# Changes to a minibinder designed against YwiB

The target was the putative beta-barrel protein YwiB from Negativicutes, possibly a single domain of it.

Target sequence: MHKVIVHVIGVQKDIYGQETRLETTTLGRYCLKNGIHHLTYSDSQLSQDGLETTTLIKVYQDYIVLIRMGSVEQRQEFRLGQKMRGTYVTPYGRIELTALAQEMKADFRLSSGAIDISYDLEVDGQWQSENVLSITIQEGQNCGH

Starting minibinder sequence: MEILLKKETFNINGVEVEAYEVPPDAEAIREVQEEYAKKGASAYLLTFKGKRYLIFVDPNDGSPESAALLNFFKLLLQ

Predicted starting complex, target first:
């Protein structure tokens, strides 16, 4: 895997129309293995005690899998037009999440890549929000400071 | 010149958030996020009710408040 700069944006719009947007830039690793794109990143590069969460995103030809490992454990598939059940486990309990992907795009080039997923989110069987997950990657350091 | 950063506390979906409001056109946010990531920390840009906030989180801070905040952020970035 080689080093990348990862830009992650999440947008959630609830039943009242309130939008919340969260974005961060972090360091990650990318590789293409057996036709599957692998992207990993975490909230911290320093912790080794398992309190941190590492995110692994695997992009297959026609579906995407998001896996979180550490203080939160999660596996969520995204398949266009299909309700996919996933788990979300914290120290305080387990939640069933269901994602219905409305749009999915992934494009990987020599020095950059992008993943975009628009989906409806249900929590324990109840519709909660419209969500957009947008991830871009770039090789090397950004020299545009 | 030191500008006193206005720290706000607000609630999103039952989670209490403490954050520093930033100007609408601040251009260096990605660079700050990258600098924090190089040190193993995180800087998140939250947009909520038309305002932008910069939130600094050290996942090695073992406090319950930091852990709850990181878990909430993971739900937003799902």
């Amino acid at each position: 895997m080689h080093k990348v700069i990862v830009h992650v944006i999440g947008v959630q719009k609830d039943i009242y129309g309130q939008e919340t947007r969260l974005e961060t830039t972090t360091l990650g690793r990318y590789c293409l293995k057996n036709g599957i794109h692998h992207l990993t990143y975490s909230d911290s590069q320093l912790s080794q005690d398992g309190l941190e969460t590492t995110t692994l995103i695997k992009v297959y030809q026609d579906y995407i899998v998001l896996i979180r490992m550490g203080s939160v454990e999660q596996r969520q598939e995204f398949r266009l037009g299909q309700k996919m059940r996933g788990t979300y486990v914290t120290p305080y309990g387990r939640i069933e999440l269901t994602a219905l992907a409305q749009e999915m795009k992934a494009d990987f080039r020599l020095s950059s890549g992008a993943i975009d997923i628009s989906y409806d989110l249900e929590v324990d069987g109840q519709w909660q929000s419209e969500n957009v997950l947008s991830i871009t990657i770039q090789e090397g350091q950004n020299c545009g400071h | 010149m030191e500008i006193l950063l206005k720290k706000e506390t607000f609630n999103i979906n039952g989670v209490e958030v403490e954050a520093y409001e930033v100007p609408p056109d601040a251009e260096a946010i990605r660079e700050v996020q990258e600098e924090y990531a190089k040190k193993g920390a995180s800087a998140y840009l939250l947009t909520f009710k038309g305002k932008r906030y910069l939130i600094f989180v050290d996942p090695n801070d073992g406090s319950p408040e930091s852990a709850a905040l990181l878990n909430f952020f993971k739900l937003l970035l799902q």

All structures and outcomes here were computed, and none reflects a measured affinity.

## Trial 1: asparagine in place of Gln33

The starting design served as the baseline, the best design so far. Gln33, in the binder's first helix, packed against target Thr24 and Thr25 and hydrogen-bonded to the Thr25 side chain and the backbone of Glu23 and Thr25.

With asparagine there, the design came out far behind in the prediction and could not be placed reliably on the target. Asparagine keeps the amide but is one methylene shorter, so it probably could not reach the target strand.

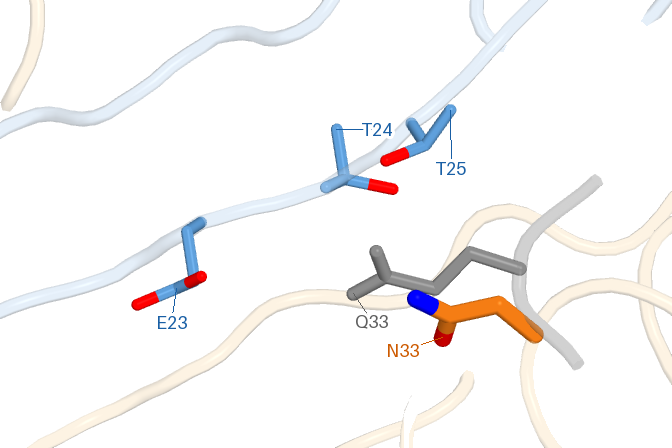
Asparagine in place of binder Gln33 near target Glu23, Thr24 and Thr25, with the old side chain gray, the new one orange and target residues blue. The close-ups each come from a single predicted structure, whose polar contacts are dashed; the text counts only contacts that most of the models share.

## Trial 2: glutamine in place of Pro59

Pro59 lay in a binder loop and rested against target Ser44. The change to glutamine was predicted to be deleterious.

Glutamine only grazed target Ser47, and binder Arg30 lost its packing on target His7. The proline ring may have provided both a compact contact and a restraint on the loop.

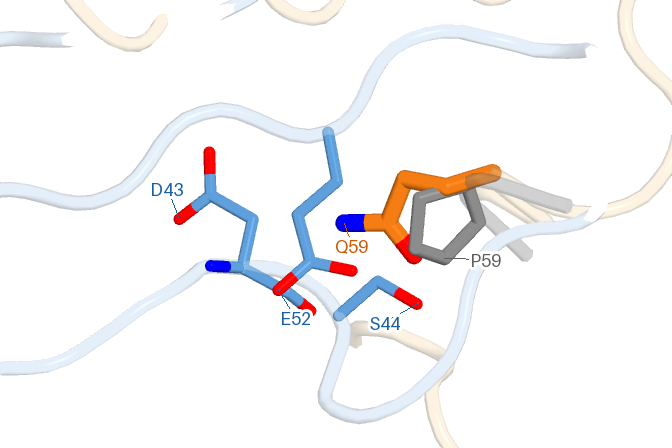
Glutamine in place of binder Pro59, with target Asp43, Ser44 and Glu52.

## Trial 3: glycine in place of Glu34 and phenylalanine in place of Lys39

Both changes fell in the binder's first helix, where Glu34 packed against target Ile5 and Thr25 and Lys39 had no persistent target contact. Together they were predicted to be very harmful.

No dependable binding pose emerged. Glycine removes the packing side chain and tends to destabilize helices, but a contribution from the phenylalanine could not be excluded.

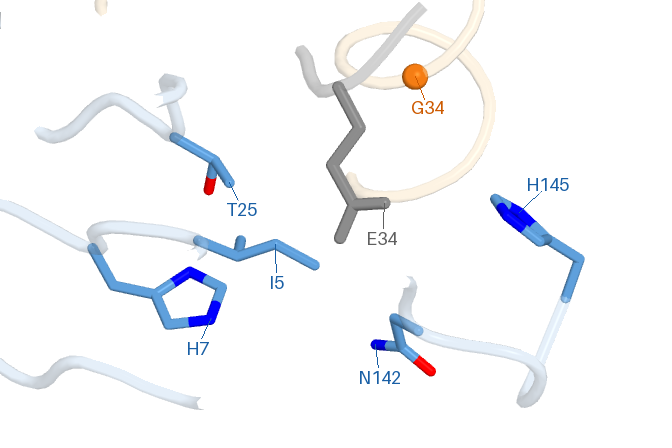
Glycine in place of binder Glu34, with target Ile5, His7 and Thr25.

## Trial 4: methionine in place of Leu75 and tyrosine in place of Gln78

Leu75, in the binder's second helix, packed on target Tyr88, while the terminal Gln78 hydrogen-bonded through its backbone to target Tyr119. The double variant fell far behind the baseline in the prediction.

Its position on the target was uncertain. A more flexible side chain at 75 or a bulky ring at 78 might have unseated the binder's tail, but the two effects were not separated.

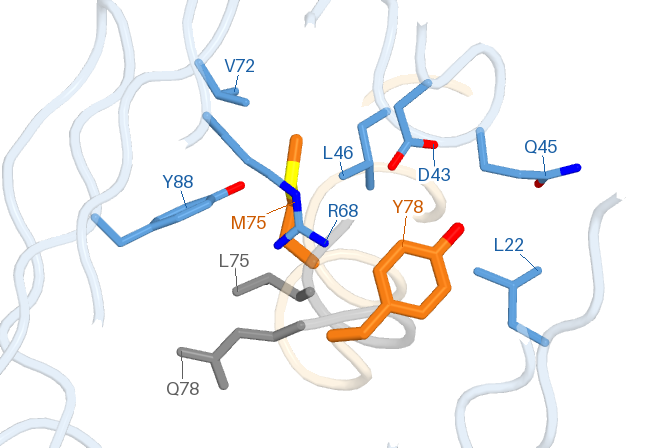
Methionine in place of binder Leu75 and tyrosine in place of Gln78, with target residues including Arg68, Val72 and Tyr88.

## Trial 5: histidine in place of Phe48 and valine in place of Asn71

Phe48, on the binder's third strand, lay against target Gln18 and Thr20. Asn71, in the second helix, packed on target Val72 and made a backbone hydrogen bond to Tyr88. This pair was predicted to be strongly deleterious.

The model gave no trustworthy complex. Histidine is smaller and more polar than phenylalanine, and beta-branched valine suits helices poorly, so either could have been responsible.

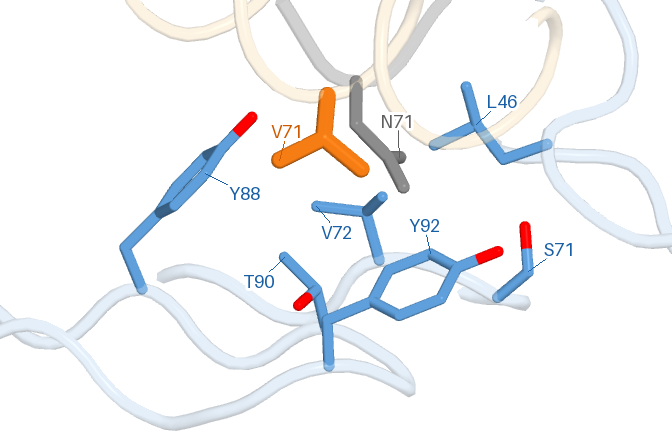
Valine in place of binder Asn71, with target Val72, Tyr88 and Thr90.

## Trial 6: aspartate in place of Glu31

Glu31 sat in the binder's first helix and made no lasting contact with the target. Shortening it to aspartate left the design behind in the prediction.

Aspartate made no lasting contact either, although binder Lys74 stopped packing on target Val72. The contacts offered no clear explanation, and aspartate's weaker helix propensity was only one possibility.

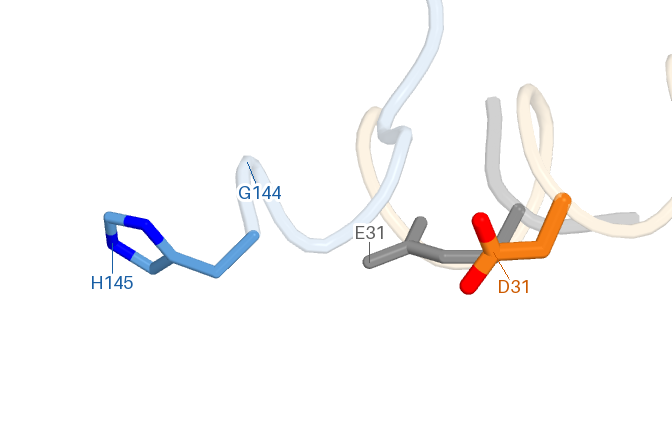
Aspartate in place of binder Glu31, with target Gly144 and His145.

## Trial 7: proline in place of Glu34

Binder Glu34, the helical residue lying against target Ile5 and Thr25, was this time changed alone. Proline was predicted to be highly harmful.

The binder had no well-defined pose. Proline lacks the backbone NH that a helix needs, and, like the glycine of trial 3, it probably compromised both the helix and the packing.

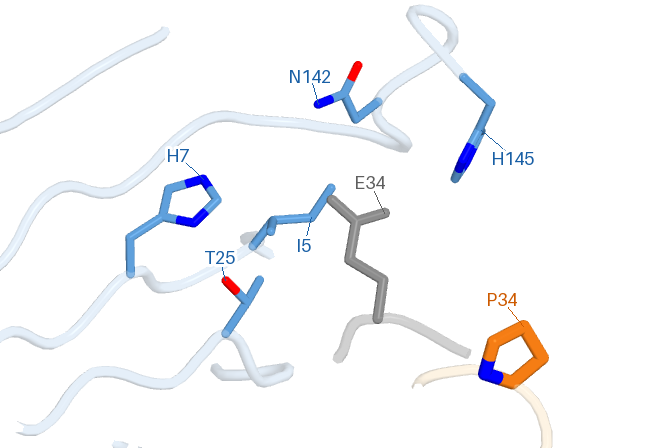
Proline in place of binder Glu34, with target Ile5, His7 and Thr25.

## Trial 8: aspartate in place of Leu46 and glutamate in place of Leu76

Leu46, on the binder's third strand, and Leu76, in its second helix, both packed on target Leu22. Leu76 also touched target Gln12 and Thr20. The prediction put the variant far behind.

No credible arrangement of the two proteins was found. Burying two carboxylates beside a leucine would be costly, though the share of each change remained unknown.

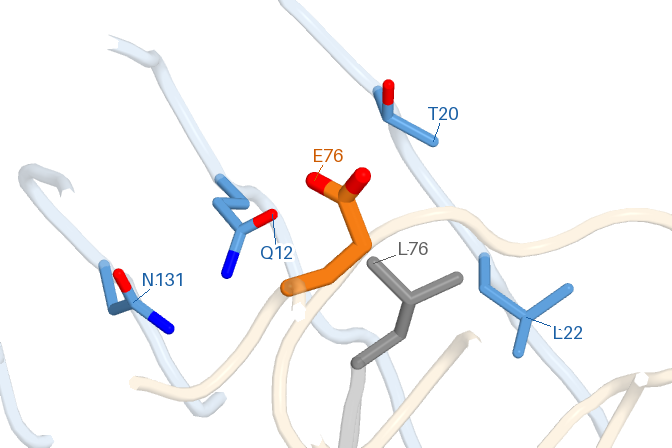
Glutamate in place of binder Leu76, with target Gln12, Thr20 and Leu22.

## Trial 9: alanine in place of Leu70

Leu70, in the binder's second helix, only brushed target Asp43. Trimming it to alanine was predicted to be harmful.

Alanine packed on target Leu46, and binder Ser42 gained hydrogen bonds to the side chain and backbone of target Ser44. These additions did not account for the outcome. The leucine may have supported the binder's own fold.

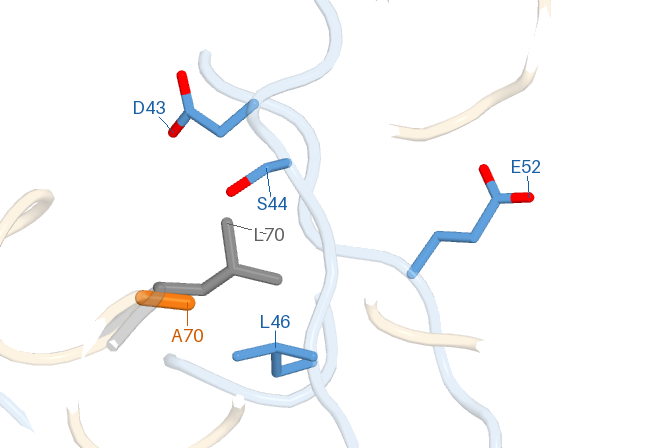
Alanine in place of binder Leu70, with target Asp43, Ser44 and Leu46.

## Trial 10: glutamate in place of Asn71

Binder Asn71, which touched target Val72 and bonded through its backbone to Tyr88, was now the only residue changed. Glutamate was predicted to be beneficial, and this variant became the baseline.

It preserved both interactions and added packing and a hydrogen bond with target Thr90. The longer side chain probably brought a good acceptor within reach of the threonine hydroxyl. Glutamate also favors helices more than asparagine or the valine of trial 5.

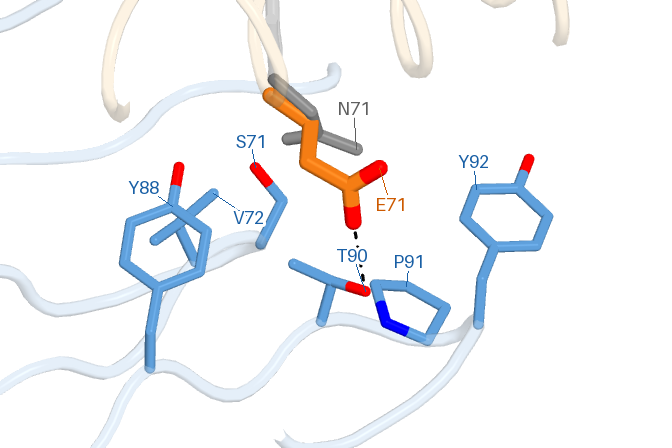
Glutamate in place of binder Asn71, with target Val72, Tyr88 and Thr90.

## Trial 11: arginine in place of Ser42 and valine in place of Thr47

Both positions belonged to the binder's third strand. Ser42 made only marginal contact with target Asp43 in the new baseline, whereas Thr47 packed on target Arg21 and paired with it backbone to backbone. The combination came out far behind in the prediction.

The binder could not be positioned with confidence. Arginine adds much bulk and a charge, while valine roughly preserves threonine's shape, but this trial alone could not apportion the loss.

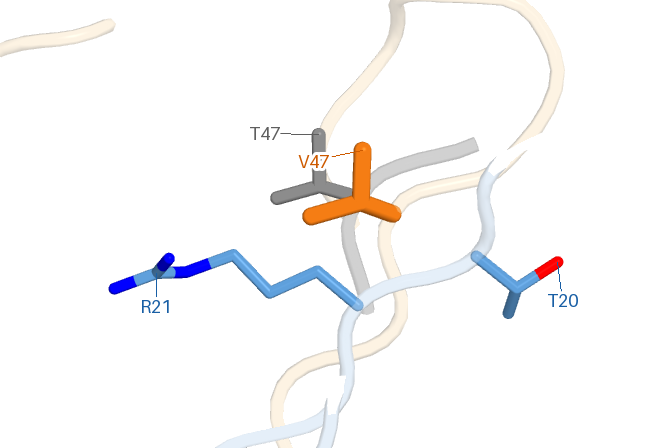
Valine in place of binder Thr47, with target Thr20 and Arg21.

## Trial 12: leucine in place of Lys38

Lys38, late in the binder's first helix, made glancing contact with target Leu27. With leucine, the design came out ahead in the prediction and was adopted as the baseline, retaining Glu71.

Leu38 packed against target Leu27, which probably suited a nonpolar partner better than a flexible, charged one. Elsewhere, binder Leu75 gained a backbone hydrogen bond to target Gln12 and lost its packing on Leu97.

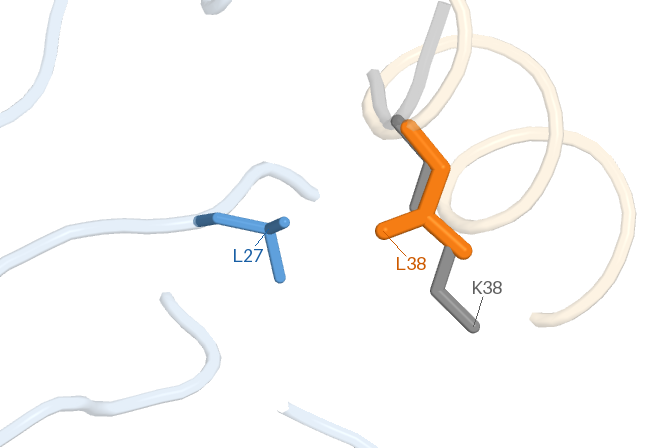
Leucine in place of binder Lys38, with target Leu27.

## Trial 13: aspartate in place of Leu77

Leu77, in the binder's tail, packed on target Val8, Ile9 and Leu22 and hydrogen-bonded through its backbone to Arg68. Aspartate was predicted to be severely deleterious.

It kept the Val8, Leu22 and Arg68 interactions and bonded to the backbone of target Gly10, but no longer touched Ile9. Binder Ala67 gained contact with target Leu51, while binder Gln33 and Gly40 lost hydrogen bonds to the target's Thr25 backbone and Ser44, respectively. The new bond probably could not repay the cost of placing a charge among nonpolar side chains.

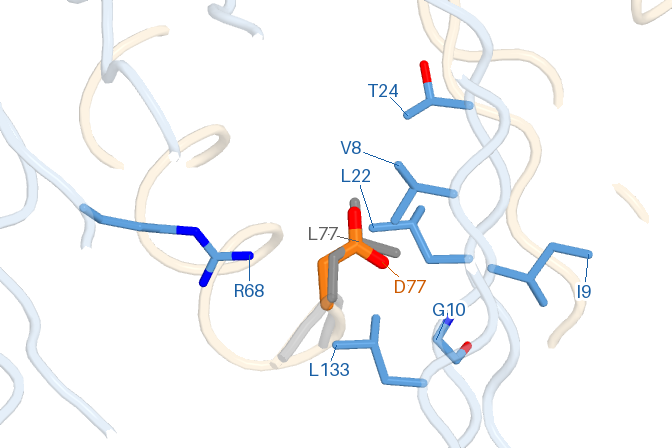
Aspartate in place of binder Leu77, with target Val8, Ile9, Gly10, Leu22 and Arg68.

## Trial 14: valine in place of Thr47 and lysine in place of Pro64

Binder Thr47 packed on target Arg21 and paired with its backbone, while Pro64, in the second helix, had no consistent target contact. The two changes together were predicted to be helpful, and both joined Leu38 and Glu71 in the baseline.

Valine retained threonine's interactions, and lysine made no regular contact. Binder Asn60 gained a hydrogen bond to the backbone of target Ser47, while binder Gln33, Ser42 and Ala43 lost bonds to target Thr25, Asp43 and Thr24, respectively. These shifts did not readily explain the gain. Valine suits strands and lysine suits helices, but neither could be credited individually.

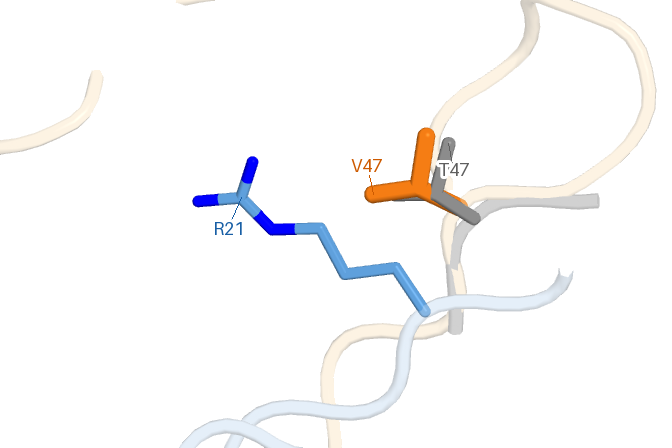
Valine in place of binder Thr47, with target Arg21.

## Trial 15: methionine in place of Leu77

Binder Leu77 still lay against target Val8, Ile9 and Leu22, with its backbone bonded to Arg68. Methionine came out behind in the prediction.

It kept the Val8, Leu22 and Arg68 interactions and extended to target Glu23 and Thr24, but lost Ile9, as aspartate had. Binder Asn60 also lost its bond to the backbone of target Ser47. Methionine's smaller penalty suggested that nonpolar character mattered here, with leucine's branched shape providing the better fit.

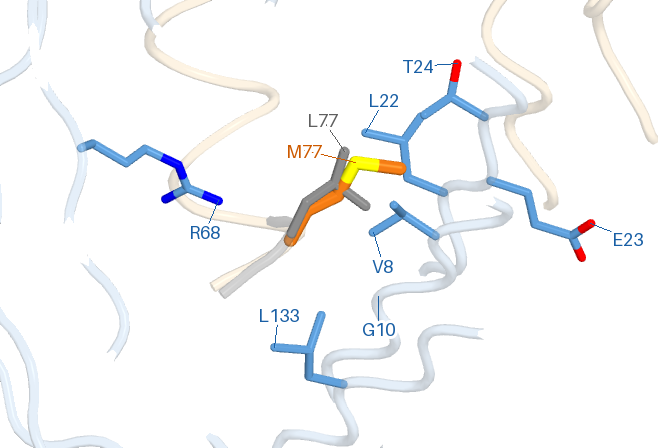
Methionine in place of binder Leu77, with target Val8, Leu22, Glu23 and Thr24.

## Trial 16: arginine in place of Ser42

Ser42, on the binder's third strand, lay just within reach of target Asp43. On its own, arginine was predicted to be very harmful.

Again no reliable pose was obtained. Despite the nearby negative charge, there was probably too little room for so long a side chain. Because Val47 was present in the baseline, this result also pointed to arginine as the likely cause of the loss in trial 11.

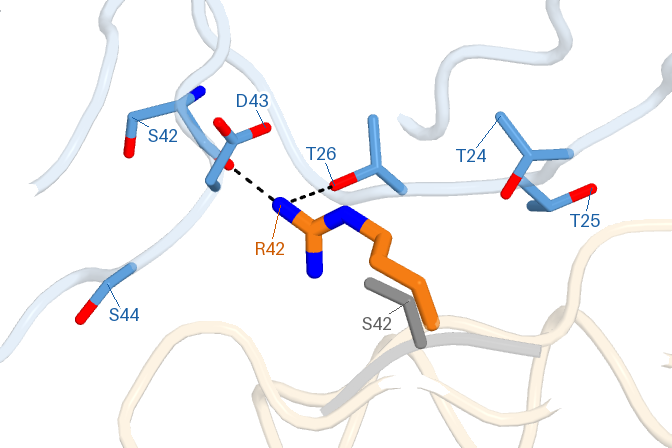
Arginine in place of binder Ser42, with target Thr24, Thr26, Asp43 and Ser44.

## The resulting design

The best design overall was that of trial 14, carrying Leu38, Val47, Lys64 and Glu71. It came out far ahead of the starting design in the prediction, with a confidently modelled interface.

Final sequence: MEILLKKETFNINGVEVEAYEVPPDAEAIREVQEEYALKGASAYLLVFKGKRYLIFVDPNDGSKESAALLEFFKLLLQ

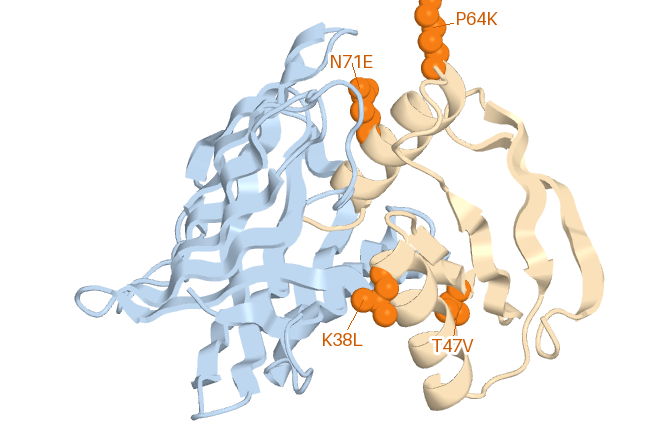
The whole final complex, with the target pale blue, the binder pale orange and side chains that differ from the start as orange spheres.

## What the predictions favor against YwiB

The predictions favored a binder strand whose Leu45 and Val47 paired with the backbone of target Glu23 and Arg21. Binder Tyr44, Leu46, Phe73, Leu76 and Leu77 surrounded target Leu22 with largely nonpolar side chains. Leucine was preferred at 77, where it also reached target Val8 and Ile9, and acidic residues in this cluster fared very poorly.

In the binder's first helix, the predictions favored full-length Gln33 for bonding to target Glu23 and Thr25, Glu34 against Ile5 and Thr25, and nonpolar Leu38 against Leu27. In the second, they favored Glu71 beside target Val72 and Thr90, although its hydrogen bond to Thr90 did not persist in the final model. Binder Lys74, never varied, formed a salt bridge with target Asp43, and the backbone of the binder's last residues bonded to target Gln12, Arg68 and Tyr119.

The predictions argued against a bulky arginine at binder position 42, helix-breaking residues at 34, glutamine in place of Pro59, and shortening Glu31 or Leu70, even though those two had little or no contact with the target.